The target was an ABM domain-containing protein from Cryptococcaceae.

Target sequence: MSFVKYVAFIAKEGKRQELLDLILQIRDEVLANEPGTKLFHVVVDPENGEIITWQHYENDQALEDRHNGKTHGLWLEKKGELVGSFVSRKLPFA

Starting nanobody, numbered sequentially along the chain: QVQLQESGGGLVQAGGSLRLSCTASGRASSLKESGWFRQAPGKDREFVAAIPRSGKYTDNAGSVKGRFTISRDNAKNTVYLQMNSLKPEDTAVYYCAAADDYSDLDGGEVDYWGQGTQVTVSS

Modelled complex:
Amino acid sequence: MSFVKYVAFIAKEGKRQELLDLILQIRDEVLANEPGTKLFHVVVDPENGEIITWQHYENDQALEDRHNGKTHGLWLEKKGELVGSFVSRKLPFA
Amino acid sequence: QVQLQESGGGLVQAGGSLRLSCTASGRASSLKESGWFRQAPGKDREFVAAIPRSGKYTDNAGSVKGRFTISRDNAKNTVYLQMNSLKPEDTAVYYCAAADDYSDLDGGEVDYWGQGTQVTVSS
Repeated sequence: MSFVKYVAFIAKEGKRQELLDLILQIRDEVLANEPGTKLFHVVVDPENGEIITWQHYENDQALEDRHNGKTHGLWLEKKGELVGSFVSRKLPFA
Repeated sequence: QVQLQESGGGLVQAGGSLRLSCTASGRASSLKESGWFRQAPGKDREFVAAIPRSGKYTDNAGSVKGRFTISRDNAKNTVYLQMNSLKPEDTAVYYCAAADDYSDLDGGEVDYWGQGTQVTVSS
């Protein structure tokens, strides 16, 4: 069953661009290498700098592939220096 | 349904070590992510560490990186938090957390919580 991961980030002070660059790098690598990830949109709210991602996964296996991929390892290595807070939700399509 | 039970908390001097355990019962084989949060008096509950069922990539909060190690024994449905080089600021109630899918515990995707175990680090 297809679903969306909605993730919204607030970066640590002075780290927003570095966080955005990392997320865009991960997006590009995922879309190139993980066909179960159908879409990966990244937007920035210009009012508060919040970075929002909308990730469409074909099925649970696609999400498992994300968690086993080296881009996930890179994310976990770097997020502690860059992310102030975030929320993450797994959402079904209507 | 899954129930989570923590153990291993207690009083320890600064610089010391403790190992927390979290044992899952019920449909424990369905869990894909497990981890630990903590809550100090007067503060919000905060993420400490997470481990996927595969064990491949662990997630560690910056404040504990290098000092705490999360691990798991899938045969026992148990997750461990080895806490070394403890500091008074590590004093908190530690909660086991878990989820049924590959979720982001740090991002708030928690399906199950334990009751908590107290860790007190004296100076």

All structures and effects came from comparing computed models, and none was measured.

## Variant 1: Y57V/Y102F

Binder Y57, in CDR2, lay against target N68, G69, H72 and G73. Y102, in CDR3, touched target L63, E64 and H67 and hydrogen-bonded to E64. For Y57V/Y102F, predicted affinity fell sharply relative to the starting design, which remained the incumbent. No reliable pose emerged. Valine may have been too small to replace the ring, but the two effects could not be separated.

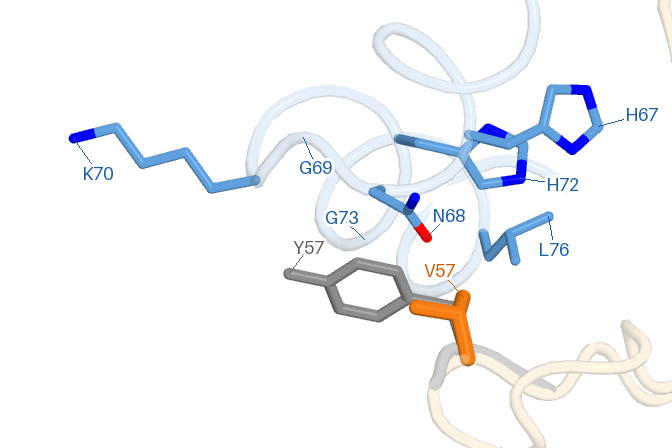
Y57V laid onto the earlier pose, with the old side chain gray, the new one orange and target residues, including N68 and H72, blue. Dashes in these pictures mark polar contacts in a single prediction; some don't hold up in repeat predictions, and the text doesn't count them.

## Variant 2: S103Y

S103, in CDR3, grazed target K5 and H67. Compared with the incumbent, the binder carrying S103Y showed essentially no change in predicted affinity. The tyrosine reached target K90, and new salt bridges formed elsewhere, yet these contacts brought no evident benefit. Serine stayed.

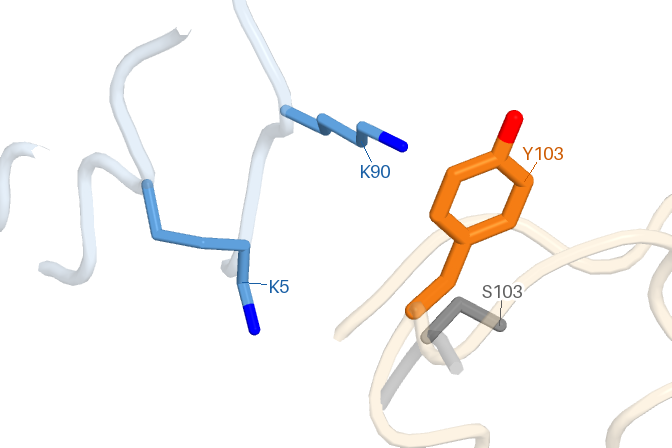
S103Y with target K5 and K90.

## Variant 3: D106E

D106, in CDR3, formed a salt bridge with target K79 and rested against F86. D106E was a predicted improvement and became the incumbent. Glutamate kept both contacts, while binder D104 gained a salt bridge to target K5 and a hydrogen bond and packing with S88. The extra methylene may have let the loop settle without giving up its charge pair.

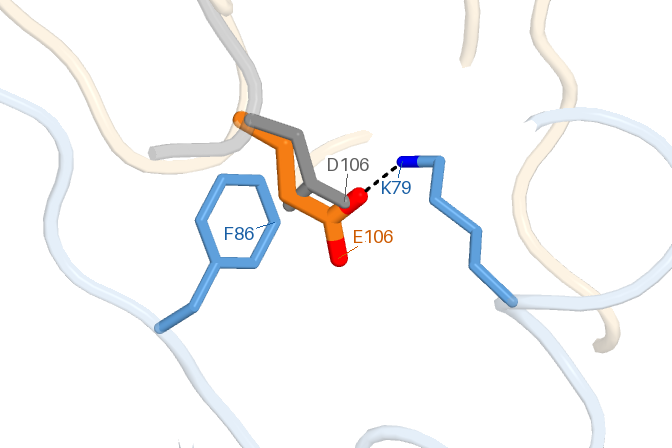
D106E with target K79 and F86.

## Variant 4: S54R/D101E

S54, in CDR2, brushed target N68. D101, in CDR3, paired with target K90 near the like-charged D60. The computed verdict on S54R/D101E was detrimental, and the pair was dropped. Arginine bridged to target E64 and glutamate kept K90, but binder K32 approached that same positive lysine, and binder D104 lost target F86 and S88. Either substitution could have caused these disturbances.

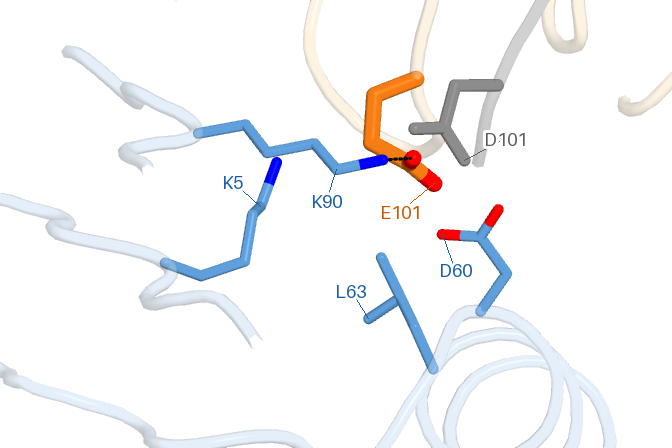
D101E with target K5, D60, L63 and K90.

## Variant 5: D59E/E106L

Binder D59, in CDR2, and E106 both formed salt bridges with target K79, and touched L76 and F86 respectively. Where D59E/E106L was made, modelled affinity dropped steeply, so the incumbent stood. E59 kept its bridge, L106 offered only packing, and binder D104 let go of target S88. Removing one acid from K79 was a plausible cause, though not isolated.

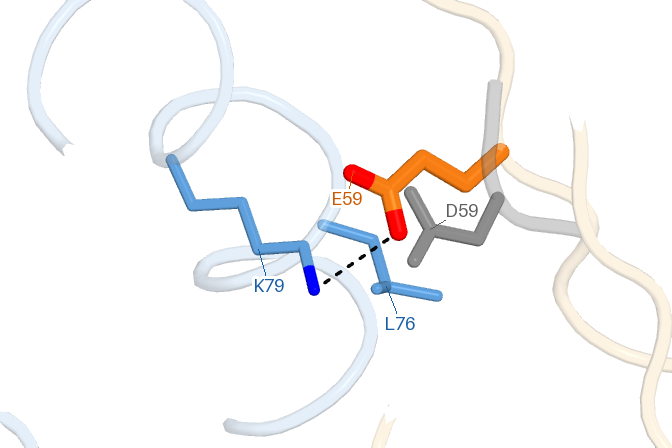
D59E with target L76 and K79.

## Variant 6: K56N

K56, in CDR2, leaned on target N68 and hydrogen-bonded to its backbone. In the K56N variant, predicted recognition of the target was about the same. Asparagine also hydrogen-bonded to N68, while binder Y57 exchanged target N68, G69 and G73 for L76, and binder D104 bonded to target H67. Gains and losses apparently balanced, and lysine was retained.

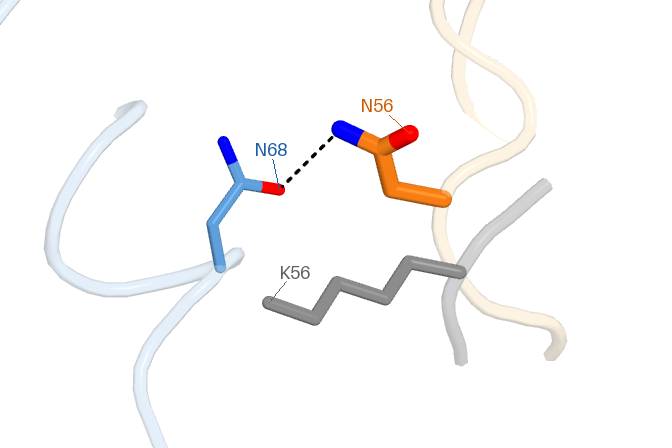
K56N with target N68.

## Variant 7: Y57P/E106D

Binder Y57 covered the target's N68–G73 patch, and E106 engaged target K79 and F86. For Y57P/E106D, predicted affinity fell far below that of the incumbent, which was kept. No dependable pose was found. Because E106D merely restored the starting residue, proline was the likelier cause: it removed the aromatic ring and constrained the backbone.

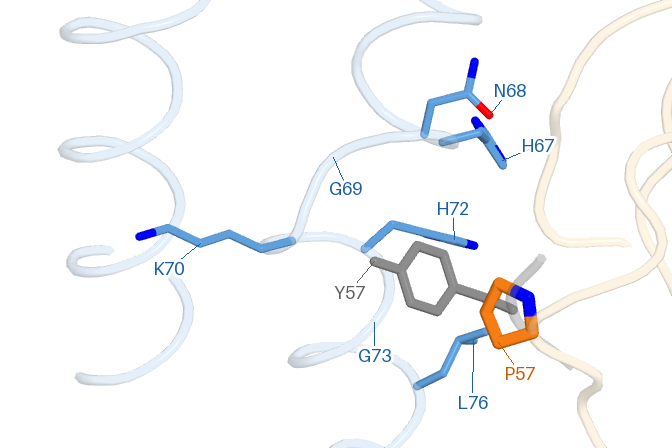
Y57P with target N68, G69, H72 and G73.

## Variant 8: E33T/D59R

E33, in CDR1, had no steady target contact in the incumbent, whereas D59 met target L76 and K79. The binder carrying E33T/D59R showed a large loss of predicted affinity and was discarded. Its placement was uncertain. Arginine could have turned attraction to K79 into repulsion, although a contribution from E33T could not be excluded.

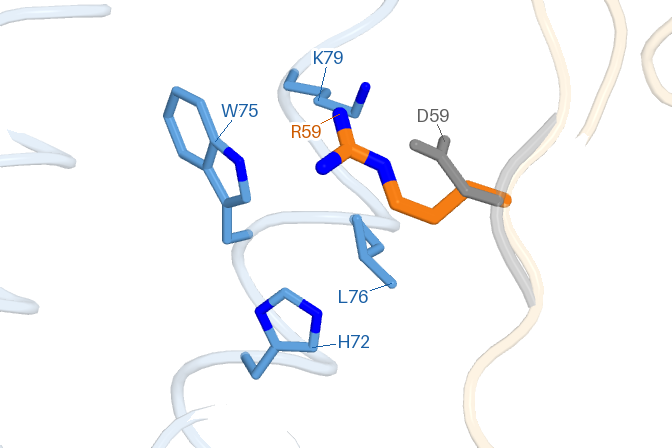
D59R laid onto the earlier pose, with target H72, W75, L76 and K79.

## Variant 9: Y102N

Binder Y102 lay across the target's helical L63, E64 and H67. Y102N was a predicted regression from the incumbent and was not kept. Asparagine hydrogen-bonded to target D60 and still touched L63 and E64, but lost H67. A small amide probably could not replace the ring's broad surface.

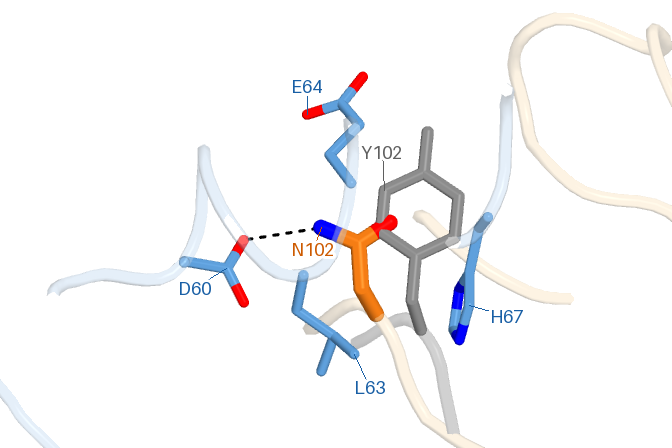
Y102N with target D60, L63, E64 and H67.

## Variant 10: G107S

G107, in CDR3, made a backbone-to-backbone hydrogen bond with the target's strand residue S88. G107S was computed to be detrimental, so glycine stayed. Serine touched target F86, but the backbone bond disappeared, as did binder D104's hold on S88. Glycine's conformational freedom may have been needed to meet the strand.

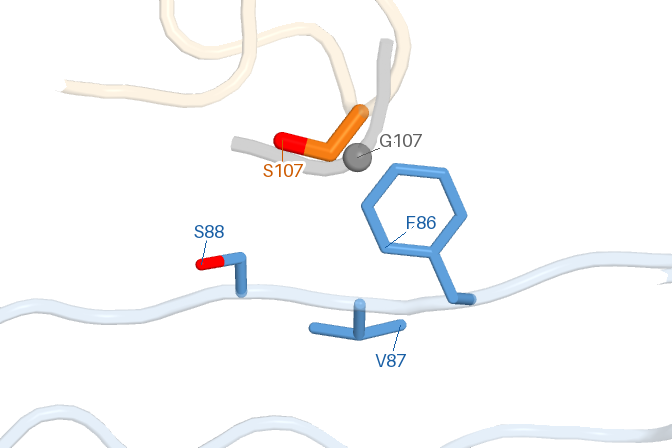
G107S with target F86, V87 and S88.

## Variant 11: G108L

G108, also in CDR3, only skimmed target S88. With G108L, modelled affinity declined, and the incumbent held. Leucine found no lasting partner and the pose shifted, bringing binder E33 and P52 onto target H67 while binder D104 lost target K5 and S88. The loop seemed to accommodate bulk poorly here.

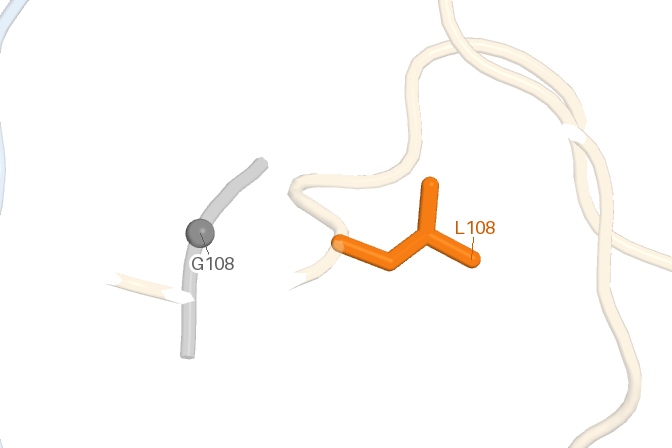
G108L with the old binder laid onto the new pose and no target residue close enough to draw.

## Variant 12: Y57F/S103A

Binder Y57 sat against target N68, G69, H72 and G73, while S103 had no consistent contact. In the Y57F/S103A variant, predicted recognition was better, and both substitutions were carried forward. Phenylalanine covered the same patch, suggesting that the hydroxyl was dispensable, and alanine grazed target H67. Binder E109 gained a salt bridge and packing with target K5 and a hydrogen bond to S88. These may explain the gain, which could not be assigned to either substitution alone.

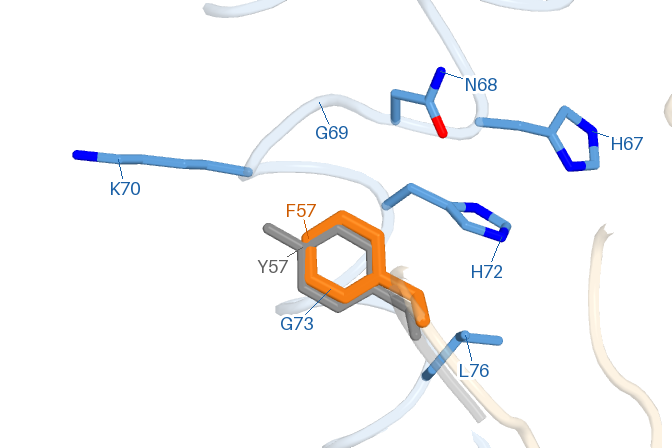
Y57F with target N68, G69, H72 and G73.

## Variant 13: F57D/G107V

Binder F57 covered the target's N68–G73 patch, and G107 bonded to the backbone of target S88. For F57D/G107V, expected affinity fell sharply, leaving the incumbent in place. No credible pose remained. Replacing a ring with a small charge and a glycine with a branched residue could each have done harm.

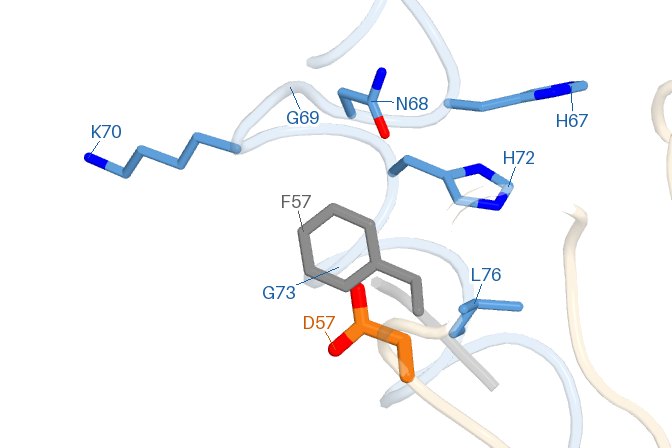
F57D with target N68, G69, H72 and G73.

## Variant 14: E109D

E109, in CDR3, contacted target K5, S88 and R89, with a salt bridge to K5 and a hydrogen bond to S88. Compared with the incumbent, E109D showed a large loss of predicted affinity and was rejected. Aspartate retained only packing against S88. The charge was unchanged, so its shorter reach was the likely problem.

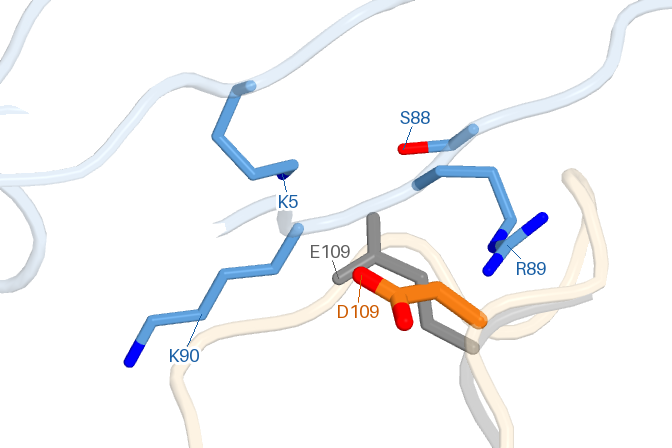
E109D with target K5, S88, R89 and K90.

## Variant 15: S54N

Binder S54 made only glancing contact with target N68. S54N was a predicted improvement and became the incumbent. Asparagine hydrogen-bonded to N68 with no other contacts changing, so the longer polar side chain probably closed a gap that serine had left.

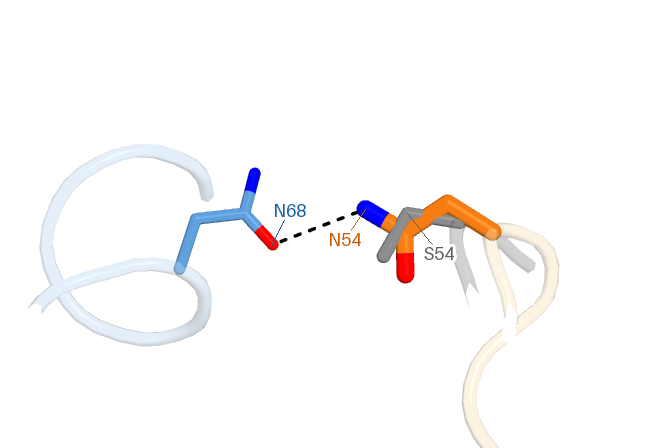
S54N with target N68.

## Variant 16: Y102D

Binder Y102 rested on target L63, E64 and H67. The computed verdict on Y102D was detrimental, and tyrosine stayed. Aspartate touched L63 and hydrogen-bonded to H67 but lost E64. As with asparagine, reduced coverage was a likely cost, perhaps compounded by placing an acid near target D60 and E64.

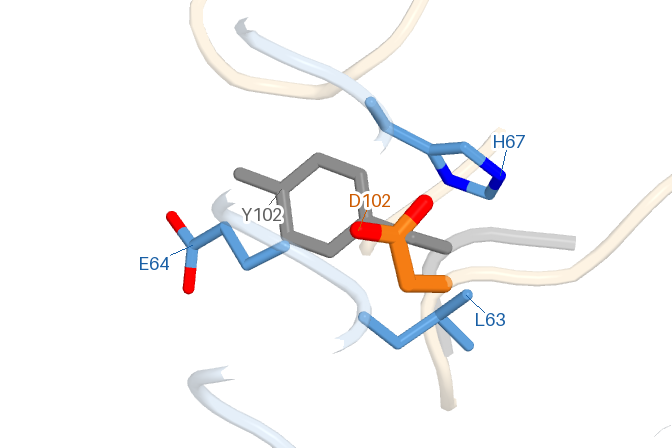
Y102D with target L63, E64 and H67.

## Final design

The best design carried S54N/Y57F/S103A/D106E. It was predicted to bind far better than the start, with a confidently modelled interface.

Final sequence: QVQLQESGGGLVQAGGSLRLSCTASGRASSLKESGWFRQAPGKDREFVAAIPRNGKFTDNAGSVKGRFTISRDNAKNTVYLQMNSLKPEDTAVYYCAAADDYADLEGGEVDYWGQGTQVTVSS

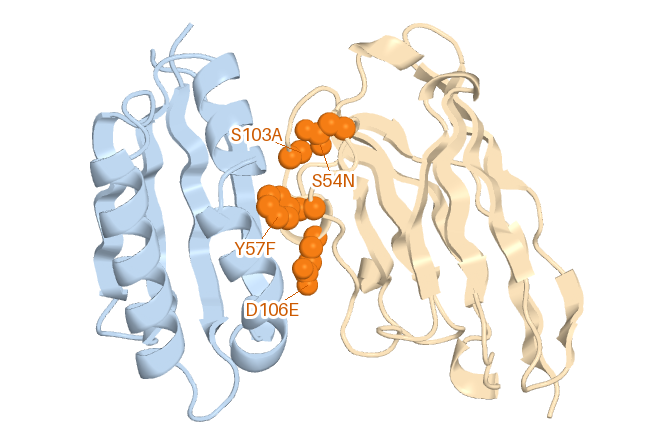
The final complex, with the target pale blue, the binder pale orange and side chains that differ from the start as orange spheres.

## What the target wanted

Along the target's helices, the predictions favored aromatic rings at binder positions 57 and 102: phenylalanine over N68, G69, H72 and G73, and tyrosine over L63, E64 and H67. Target N68 suited hydrogen-bonding partners, with asparagine at binder position 54 and either lysine or asparagine at 56.

The favored design met the target's lysines with acids: binder D59 and E106 at K79, D101 at K90, and E109 at K5. Length mattered, since glutamate was preferred to aspartate at 106 and strongly so at 109. Glycines were favored at binder positions 107 and 108, beside the target's S88 strand.

The predictions argued against small polar residues at 102, side chains at those glycines and a shorter acid at 109. Evidence from paired substitutions also discouraged losing the ring at 57 or the negative charge at 59 or 106.